Designing a minibinder against a glutathione S-transferase domain protein

Our target was a glutathione S-transferase domain protein from the Terrabacteria group.

Target sequence: MTEPLDRHAAGGLTFHLTPAEVWHRQANTDAYTPEAYPTDGFIHCTDGEANLLDVANRYYRADPRDYLVLDIDLSKVIAPVRYEDDNRIYPHIYGPLNPDAVVGIHRVKRDGNGAFVGVAGNG

The site combined short helical stretches with loops, including the target's Y37 to F42, S75 to R82 and Y94 to P96, with H8 at one edge. An 86-residue minibinder met it mainly through its first helix and first strand.

Starting binder: GLLAGETEEEKALRVEYVQKDWAVIAKQARAVRAESGGRHYLAEIRALSDDAVELEFEHVDDPSPAANVYVEIDFKAKKVTRSIGR

Structure prediction before any mutation:
Amino acid sequence: MTEPLDRHAAGGLTFHLTPAEVWHRQANTDAYTPEAYPTDGFIHCTDGEANLLDVANRYYRADPRDYLVLDIDLSKVIAPVRYEDDNRIYPHIYGPLNPDAVVGIHRVKRDGNGAFVGVAGNG
Amino acid sequence: GLLAGETEEEKALRVEYVQKDWAVIAKQARAVRAESGGRHYLAEIRALSDDAVELEFEHVDDPSPAANVYVEIDFKAKKVTRSIGR
């Protein structure tokens, strides 16, 4: 027996943080890439809302733009997906994200100090 | 990050081709998935040259290399070659 190292075939929900403007300019195309994609070579995702807020506050708090959470169904992602961390929390998508894998879009709430405090909304 | 055995130069080519030529790659990936009833998923994209990539598809139920599907896309020659197994 060997468990799969990625959840691509098994499916499942993961989350991606993006400035709203970055998503909106690409949502009507066949491919979305975040601003860091040319440097990183993959798209960062995070399993679990609590883990996602930790990522937001660790990496994006200084960016004043409005952020969205994209809910991604990994079974619909066309590009390769790998979990490269020991706890299997952070799947990496090795290519552009096909927008039809996005099954929910939510605004991310911030407090008066700019901290990310929750996910608004509709799934 | 780098894929196993990948150099920084190979990463840069992969990122460029995947981003630039994604429509062609995604079309092949969707076709392989549909033809297999959803059983083959794109596991890896490898730069073969400045003008070509190899797509490796793995079967969800059979981890053997013999079950893999490979698609080579030559973007300059506009040629797609498919093969099964290694």
């Amino acid at each position: 027996m060997t468990e799969p190292l990625d959840r691509h075939a098994a499916g499942g929900l993961t989350f991606h943080l993006t400035p709203a403007e970055v998503w909106h300019r690409q949502a009507n195309t066949d491919a979305y890439t975040p601003e860091a994609y040319p440097t990183d070579g993959f798209i960062h995702c995070t399993d679990g809302e609590a883990n996602l807020l930790d990522v937001a506050n660790r990496y994006y708090r200084a960016d004043p733009r409005d952020y969205l959470v994209l809910d991604i169904d990994l079974s619909k992602v066309i590009a390769p997906v790998r979990y490269e961390d020991d706890n299997r929390i952070y799947p990496h998508i090795y290519g552009p994200l096909n927008p039809d894998a996005v099954v929910g879009i939510h605004r991310v709430k911030r407090d008066g100090n700019g901290a990310f405090v929750g996910v608004a909304g509709n799934g | 990050g780098l894929l196993a055995g990948e150099t920084e130069e190979e990463k840069a080519l992969r990122v460029e081709y995947v981003q630039k030529d994604w429509a062609v790659i995604a079309k092949q990936a969707r076709a392989v998935r549909a033809e297999s009833g959803g059983r083959h998923y794109l596991a890896e994209i490898r730069a073969l040259s400045d003008d070509a990539v190899e797509l490796e598809f793995e079967h969800v139920d059979d981890p053997s290399p013999a079950a893999n599907v490979y698609v080579e896309i030559d973007f300059k020659a506009k040629k797609v070659t498919r093969s099964i197994g290694r």

Every structure and binding effect described here came from prediction, and none from measurement. Each mutant carried several swaps in the binder and was compared with the parent, the best design up to that point.

1. The first mutant, W to L at position 22 and R to E at position 30, made the predicted interaction far weaker. It could not be placed reliably. The parent's W22 had rested against the target's A31, I78, A79 and P96, and its R30 had paired with the target's D100. Leucine probably covered less surface, while glutamate would face a like charge.

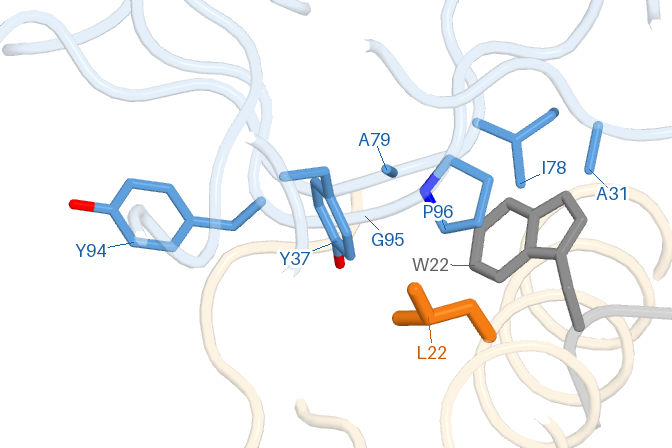
W to L at position 22, overlaid on the parent's pose near the target's I78 and P96, with old side chains gray, new ones orange and target residues blue. These views use one predicted model apiece and draw its polar contacts as dashes; the discussion ignores those that don't recur across predictions.

2. With R to H at position 14 and L to Q at position 42, predicted engagement fell sharply. No dependable pose emerged. Histidine may have been too short to replace arginine's hydrogen bond to the target's G41 backbone, and glutamine too polar to replace leucine against the target's P80.

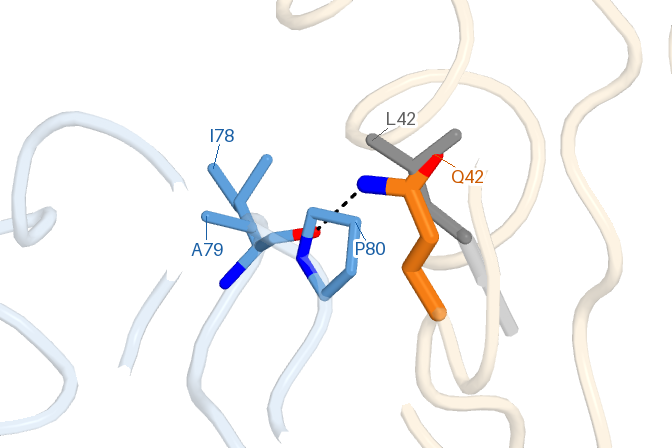
L to Q at position 42, beside the target's I78, A79 and P80.

3. Under A to Y at position 26, R to Y at position 33 and Y to D at position 41, the modelled interface became much weaker. The binder's Y26 reached the target's D30, I78 and N98, and its D41 hydrogen-bonded to the target's H8. But position 33 lost its hydrogen bonds to the target's H8 and the backbone of S75 and V77, plausibly outweighing those gains.

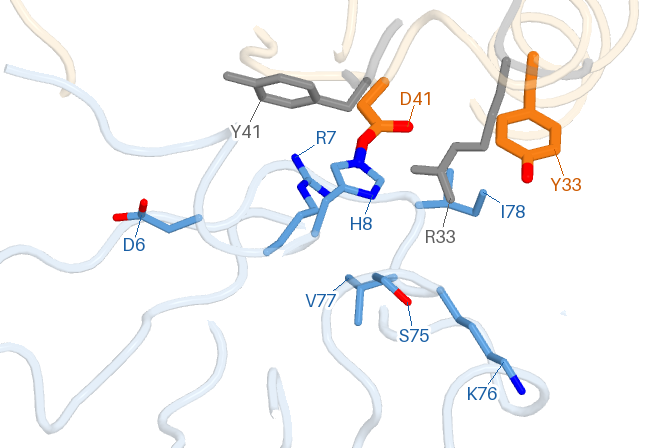
R to Y at position 33 and Y to D at position 41, near the target's H8, S75 and V77.

4. Following E to D at position 44 and I to A at position 45, the binder was expected to bind less tightly. Aspartate kept the salt bridge to the target's R82, but alanine only grazed the target's P80, which isoleucine had covered. That lost nonpolar contact seemed the likelier cost.

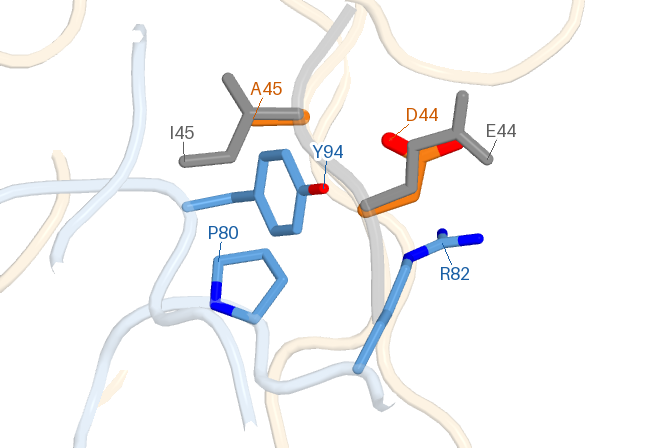
E to D at position 44 and I to A at position 45, with the target's P80 and R82.

5. With A to G at position 29 and Y to F at position 41, the predicted grip loosened. Phenylalanine still lay against the target's H8 and added R7, but the binder's V60 left the target's A9. Position 29 stayed marginal to the interface, though glycine may have destabilized its helix.

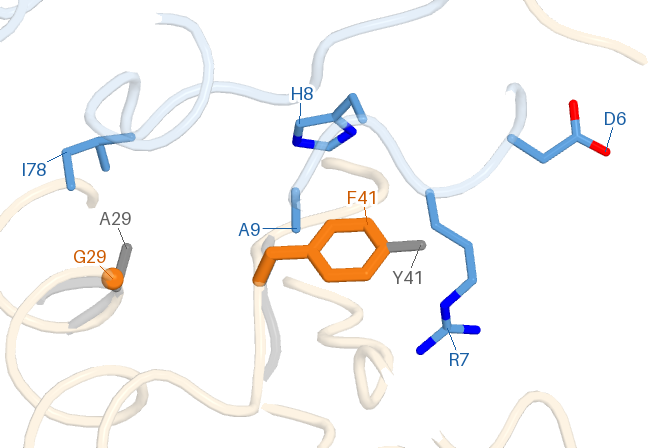
A to G at position 29 and Y to F at position 41, near the target's R7, H8 and I78.

6. Relative to the parent, V to P at position 15 and W to F at position 22 greatly weakened the modelled interaction. Proline kept the target's P38 but lost Y37 and G41, and may have distorted the helix. Phenylalanine traded the target's A79 for N98, and the binder's G1 and L3 lost their contacts.

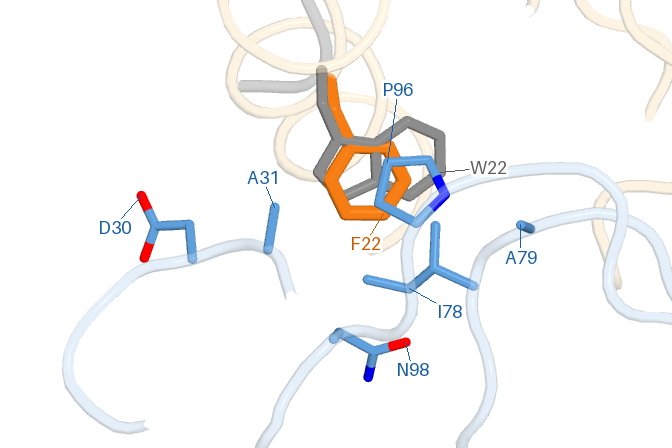
W to F at position 22, among the target's A31, I78, A79 and P96.

7. For Y to R at position 41 and L to I at position 42, computed engagement was reduced. Isoleucine preserved the contact with the target's P80, while arginine gave up the target's H8 for S75. A new backbone hydrogen bond from the binder's A43 to the target's R82 apparently did not compensate.

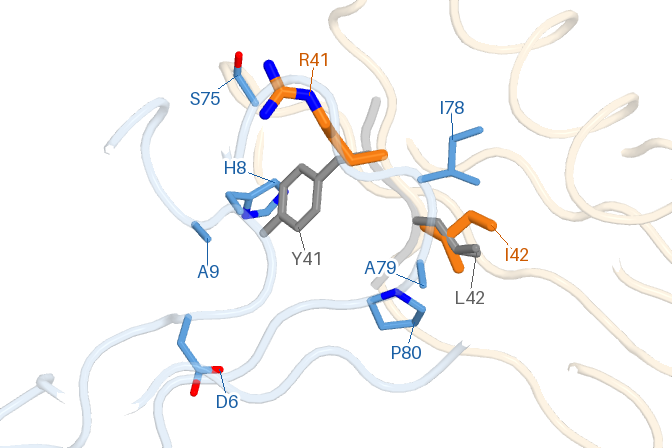
Y to R at position 41 and L to I at position 42, near the target's H8, S75 and P80.

8. Under W to Y at position 22 and A to S at position 43, the predicted interface became far weaker. Serine, like alanine, only skirted the target. Tyrosine kept the target's A31 and P96 and added D30, but let go of I78 and A79, suggesting that a single ring could not span this patch.

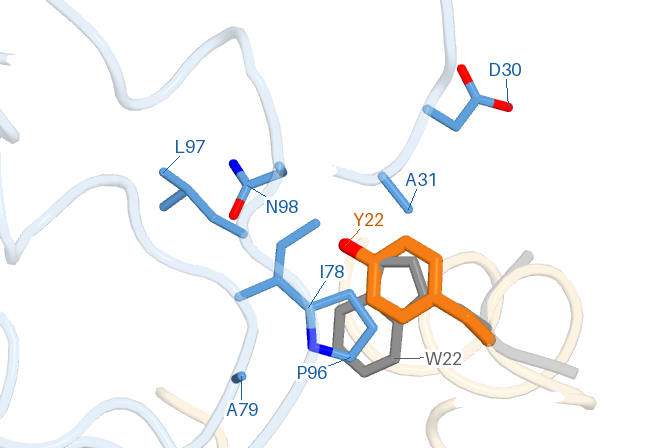
W to Y at position 22, with the target's D30, A31, I78 and P96.

9. After L to I at position 13 and L to N at position 42, binding was predicted to be much less tight. Position 13 made no lasting contact either way. Asparagine hydrogen-bonded to the target's H8 but abandoned P80, probably a poor exchange, since a proline ring offers a nonpolar surface to bury.

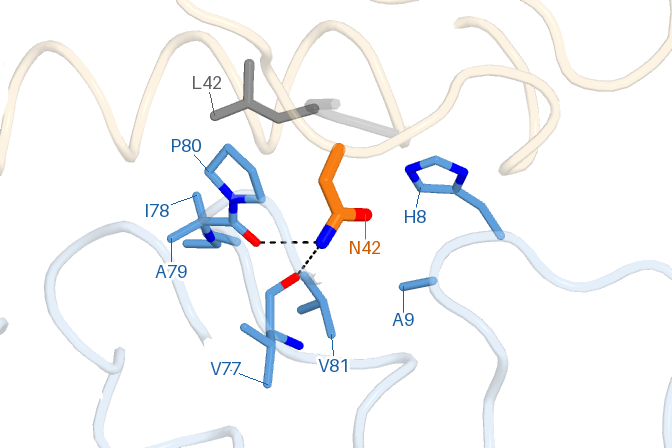
L to N at position 42, near the target's H8 and P80.

10. With L to I at position 3, W to M at position 22 and A to Y at position 43, the computed grip loosened drastically. The pose was too uncertain to read. The parent's L3 had leaned on the target's R82 and Y94, but replacing the broad tryptophan with flexible methionine was perhaps the greater disturbance.

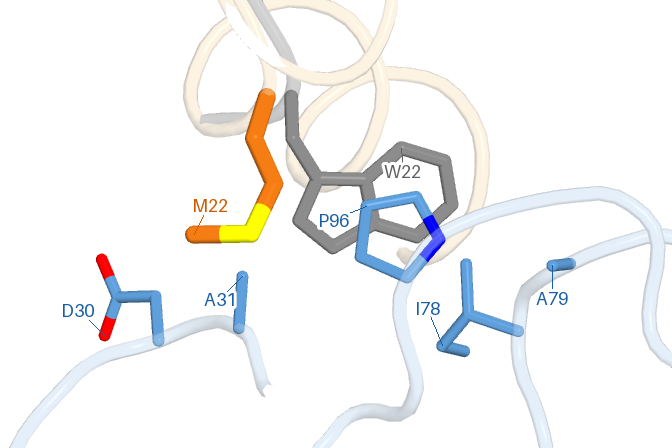
W to M at position 22, overlaid on the parent's pose beside the target's A31, I78 and P96.

11. Swapping W to I at position 22, R to N at position 30 and R to T at position 33 left the predicted interaction far weaker. No trustworthy placement was found. Besides losing the large ring, the helix now had short, neutral side chains that probably could not reach the target's D100 or its S75 and V77 backbone.

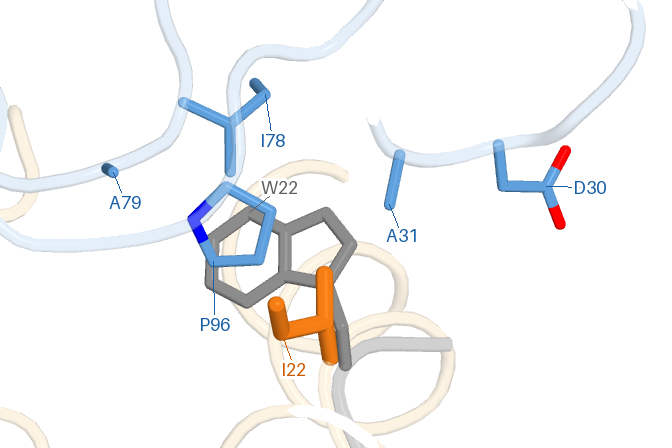
W to I at position 22, overlaid on the parent's pose near the target's I78, A79 and P96.

12. For V to I at position 18, L to I at position 42 and A to S at position 43, modelled engagement declined. The binder's I18 kept the target's P96 but lost G95, while its I42 added the target's I78. The binder's R33 lost its bonds to the target's H8 and V77. Even conservative swaps seemed to disturb the fit.

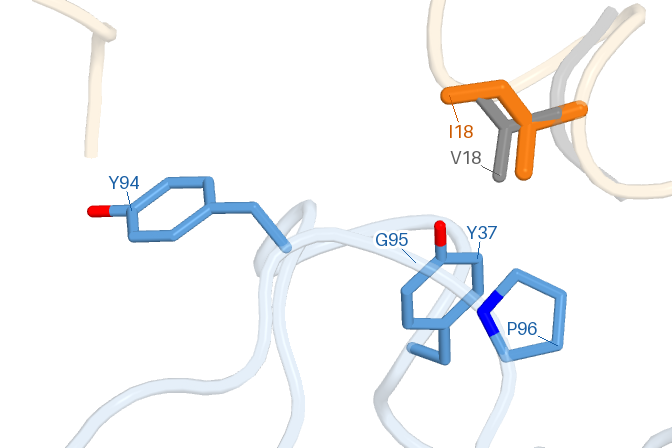
V to I at position 18, beside the target's Y37, G95 and P96.

13. Under R to A at position 14 and W to Y at position 22, the predicted interface weakened severely. Tyrosine had still allowed a pose in mutant 8, but here none was reliable. Removing the arginine that held the target's G41 backbone and Y94 may have made the difference.

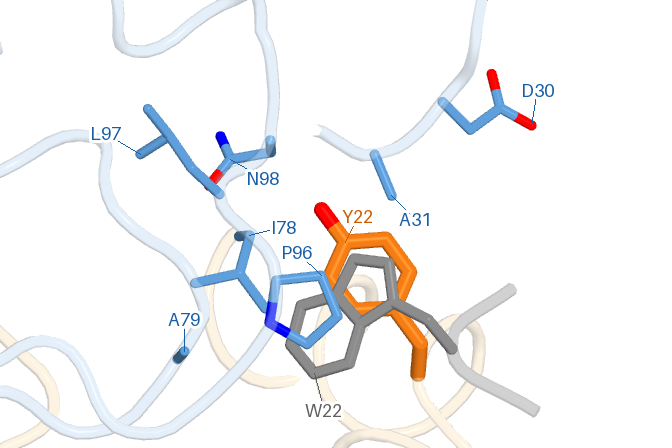
W to Y at position 22, with the target's A31, I78, A79 and P96.

14. Following V to I at position 15, A to P at position 23 and Y to W at position 41, the binder was expected to bind more tightly. Isoleucine kept the target's Y37, P38 and G41, and proline made no lasting contact. Where tyrosine had met only the target's H8, tryptophan also covered L5, A9 and S75, the likeliest source of the gain. The binder's R33 lost its bond to the target's H8, so that bond appeared dispensable. This mutant became the parent.

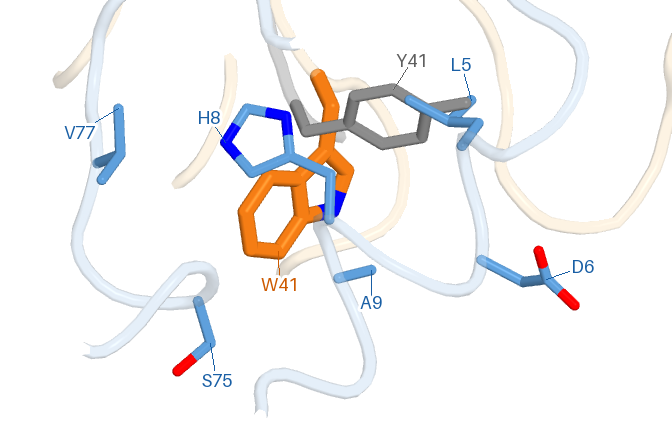
Y to W at position 41, among the target's L5, H8, A9 and S75.

15. With G to L at position 1 and L to Y at position 42, the predicted grip loosened greatly. Leucine touched the target's F42, but glycine's backbone hydrogen bond to the target's D40 was gone. Tyrosine met the target's A79 and P80, while the binder's I45 lost that proline, perhaps crowded out by the ring.

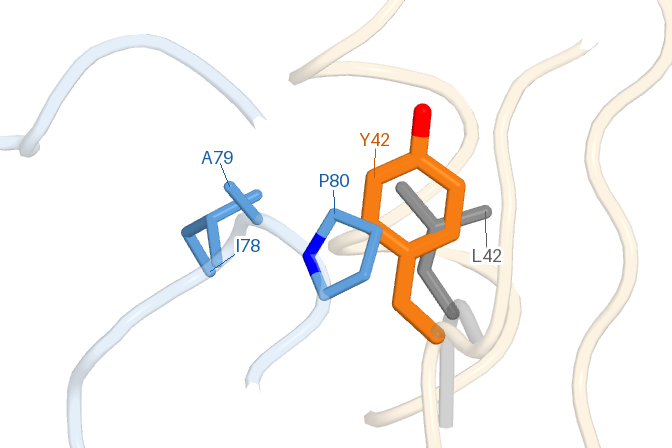
L to Y at position 42, beside the target's I78, A79 and P80.

16. Relative to the parent, V to T at position 18 and E to A at position 58 made the modelled interaction stronger. Threonine, shaped much like valine, kept the target's P96 and added a hydrogen bond to Y37. Alanine settled against the target's nonpolar L5, which glutamate had only brushed. Either swap could have helped, and both were kept.

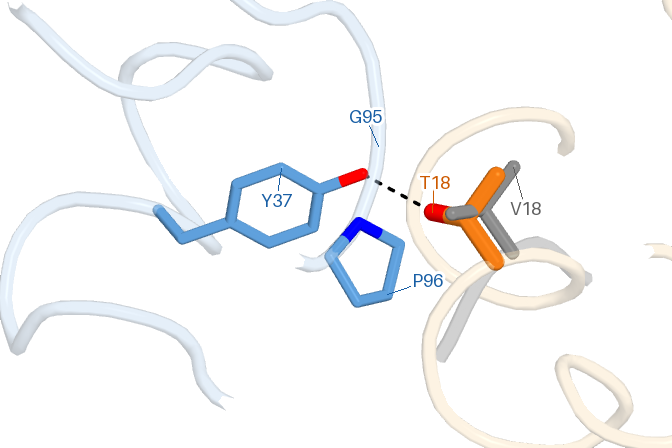
V to T at position 18, with the target's Y37, G95 and P96.

That mutant was the best overall, carrying I15, T18, P23, W41 and A58. Its interface was modelled with confidence, and it was predicted to bind far better than the start.

Final binder: GLLAGETEEEKALRIEYTQKDWPVIAKQARAVRAESGGRHWLAEIRALSDDAVELEFAHVDDPSPAANVYVEIDFKAKKVTRSIGR

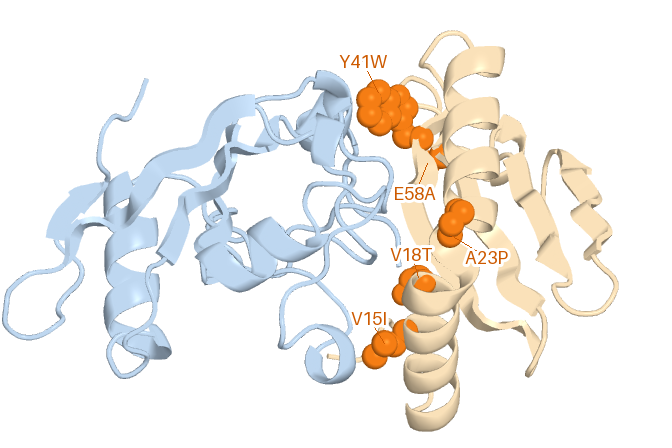
The final complex, with the target pale blue, the binder pale orange and side chains that differ from the start as orange spheres.

So what did this target want? No swap was tested alone, so these lessons remain inferences. On the binder's helix, the predictions favored tryptophan at 22 across the target's A31, I78, A79 and P96, a branched nonpolar residue at 15, and a small hydrogen-bonding residue at 18 beside the target's Y37. They favored arginines at 14 and 33 for the target's backbone, and at 30 for its D100. On the strands, they favored tryptophan at 41 over the target's H8, leucine at 42 and isoleucine at 45 against its P80, and alanine at 58 beside its L5. They argued against smaller side chains at 22 or 45, polar or bulky ones at 42, glycine or proline at helix positions 29 and 15 respectively, and giving up those arginines.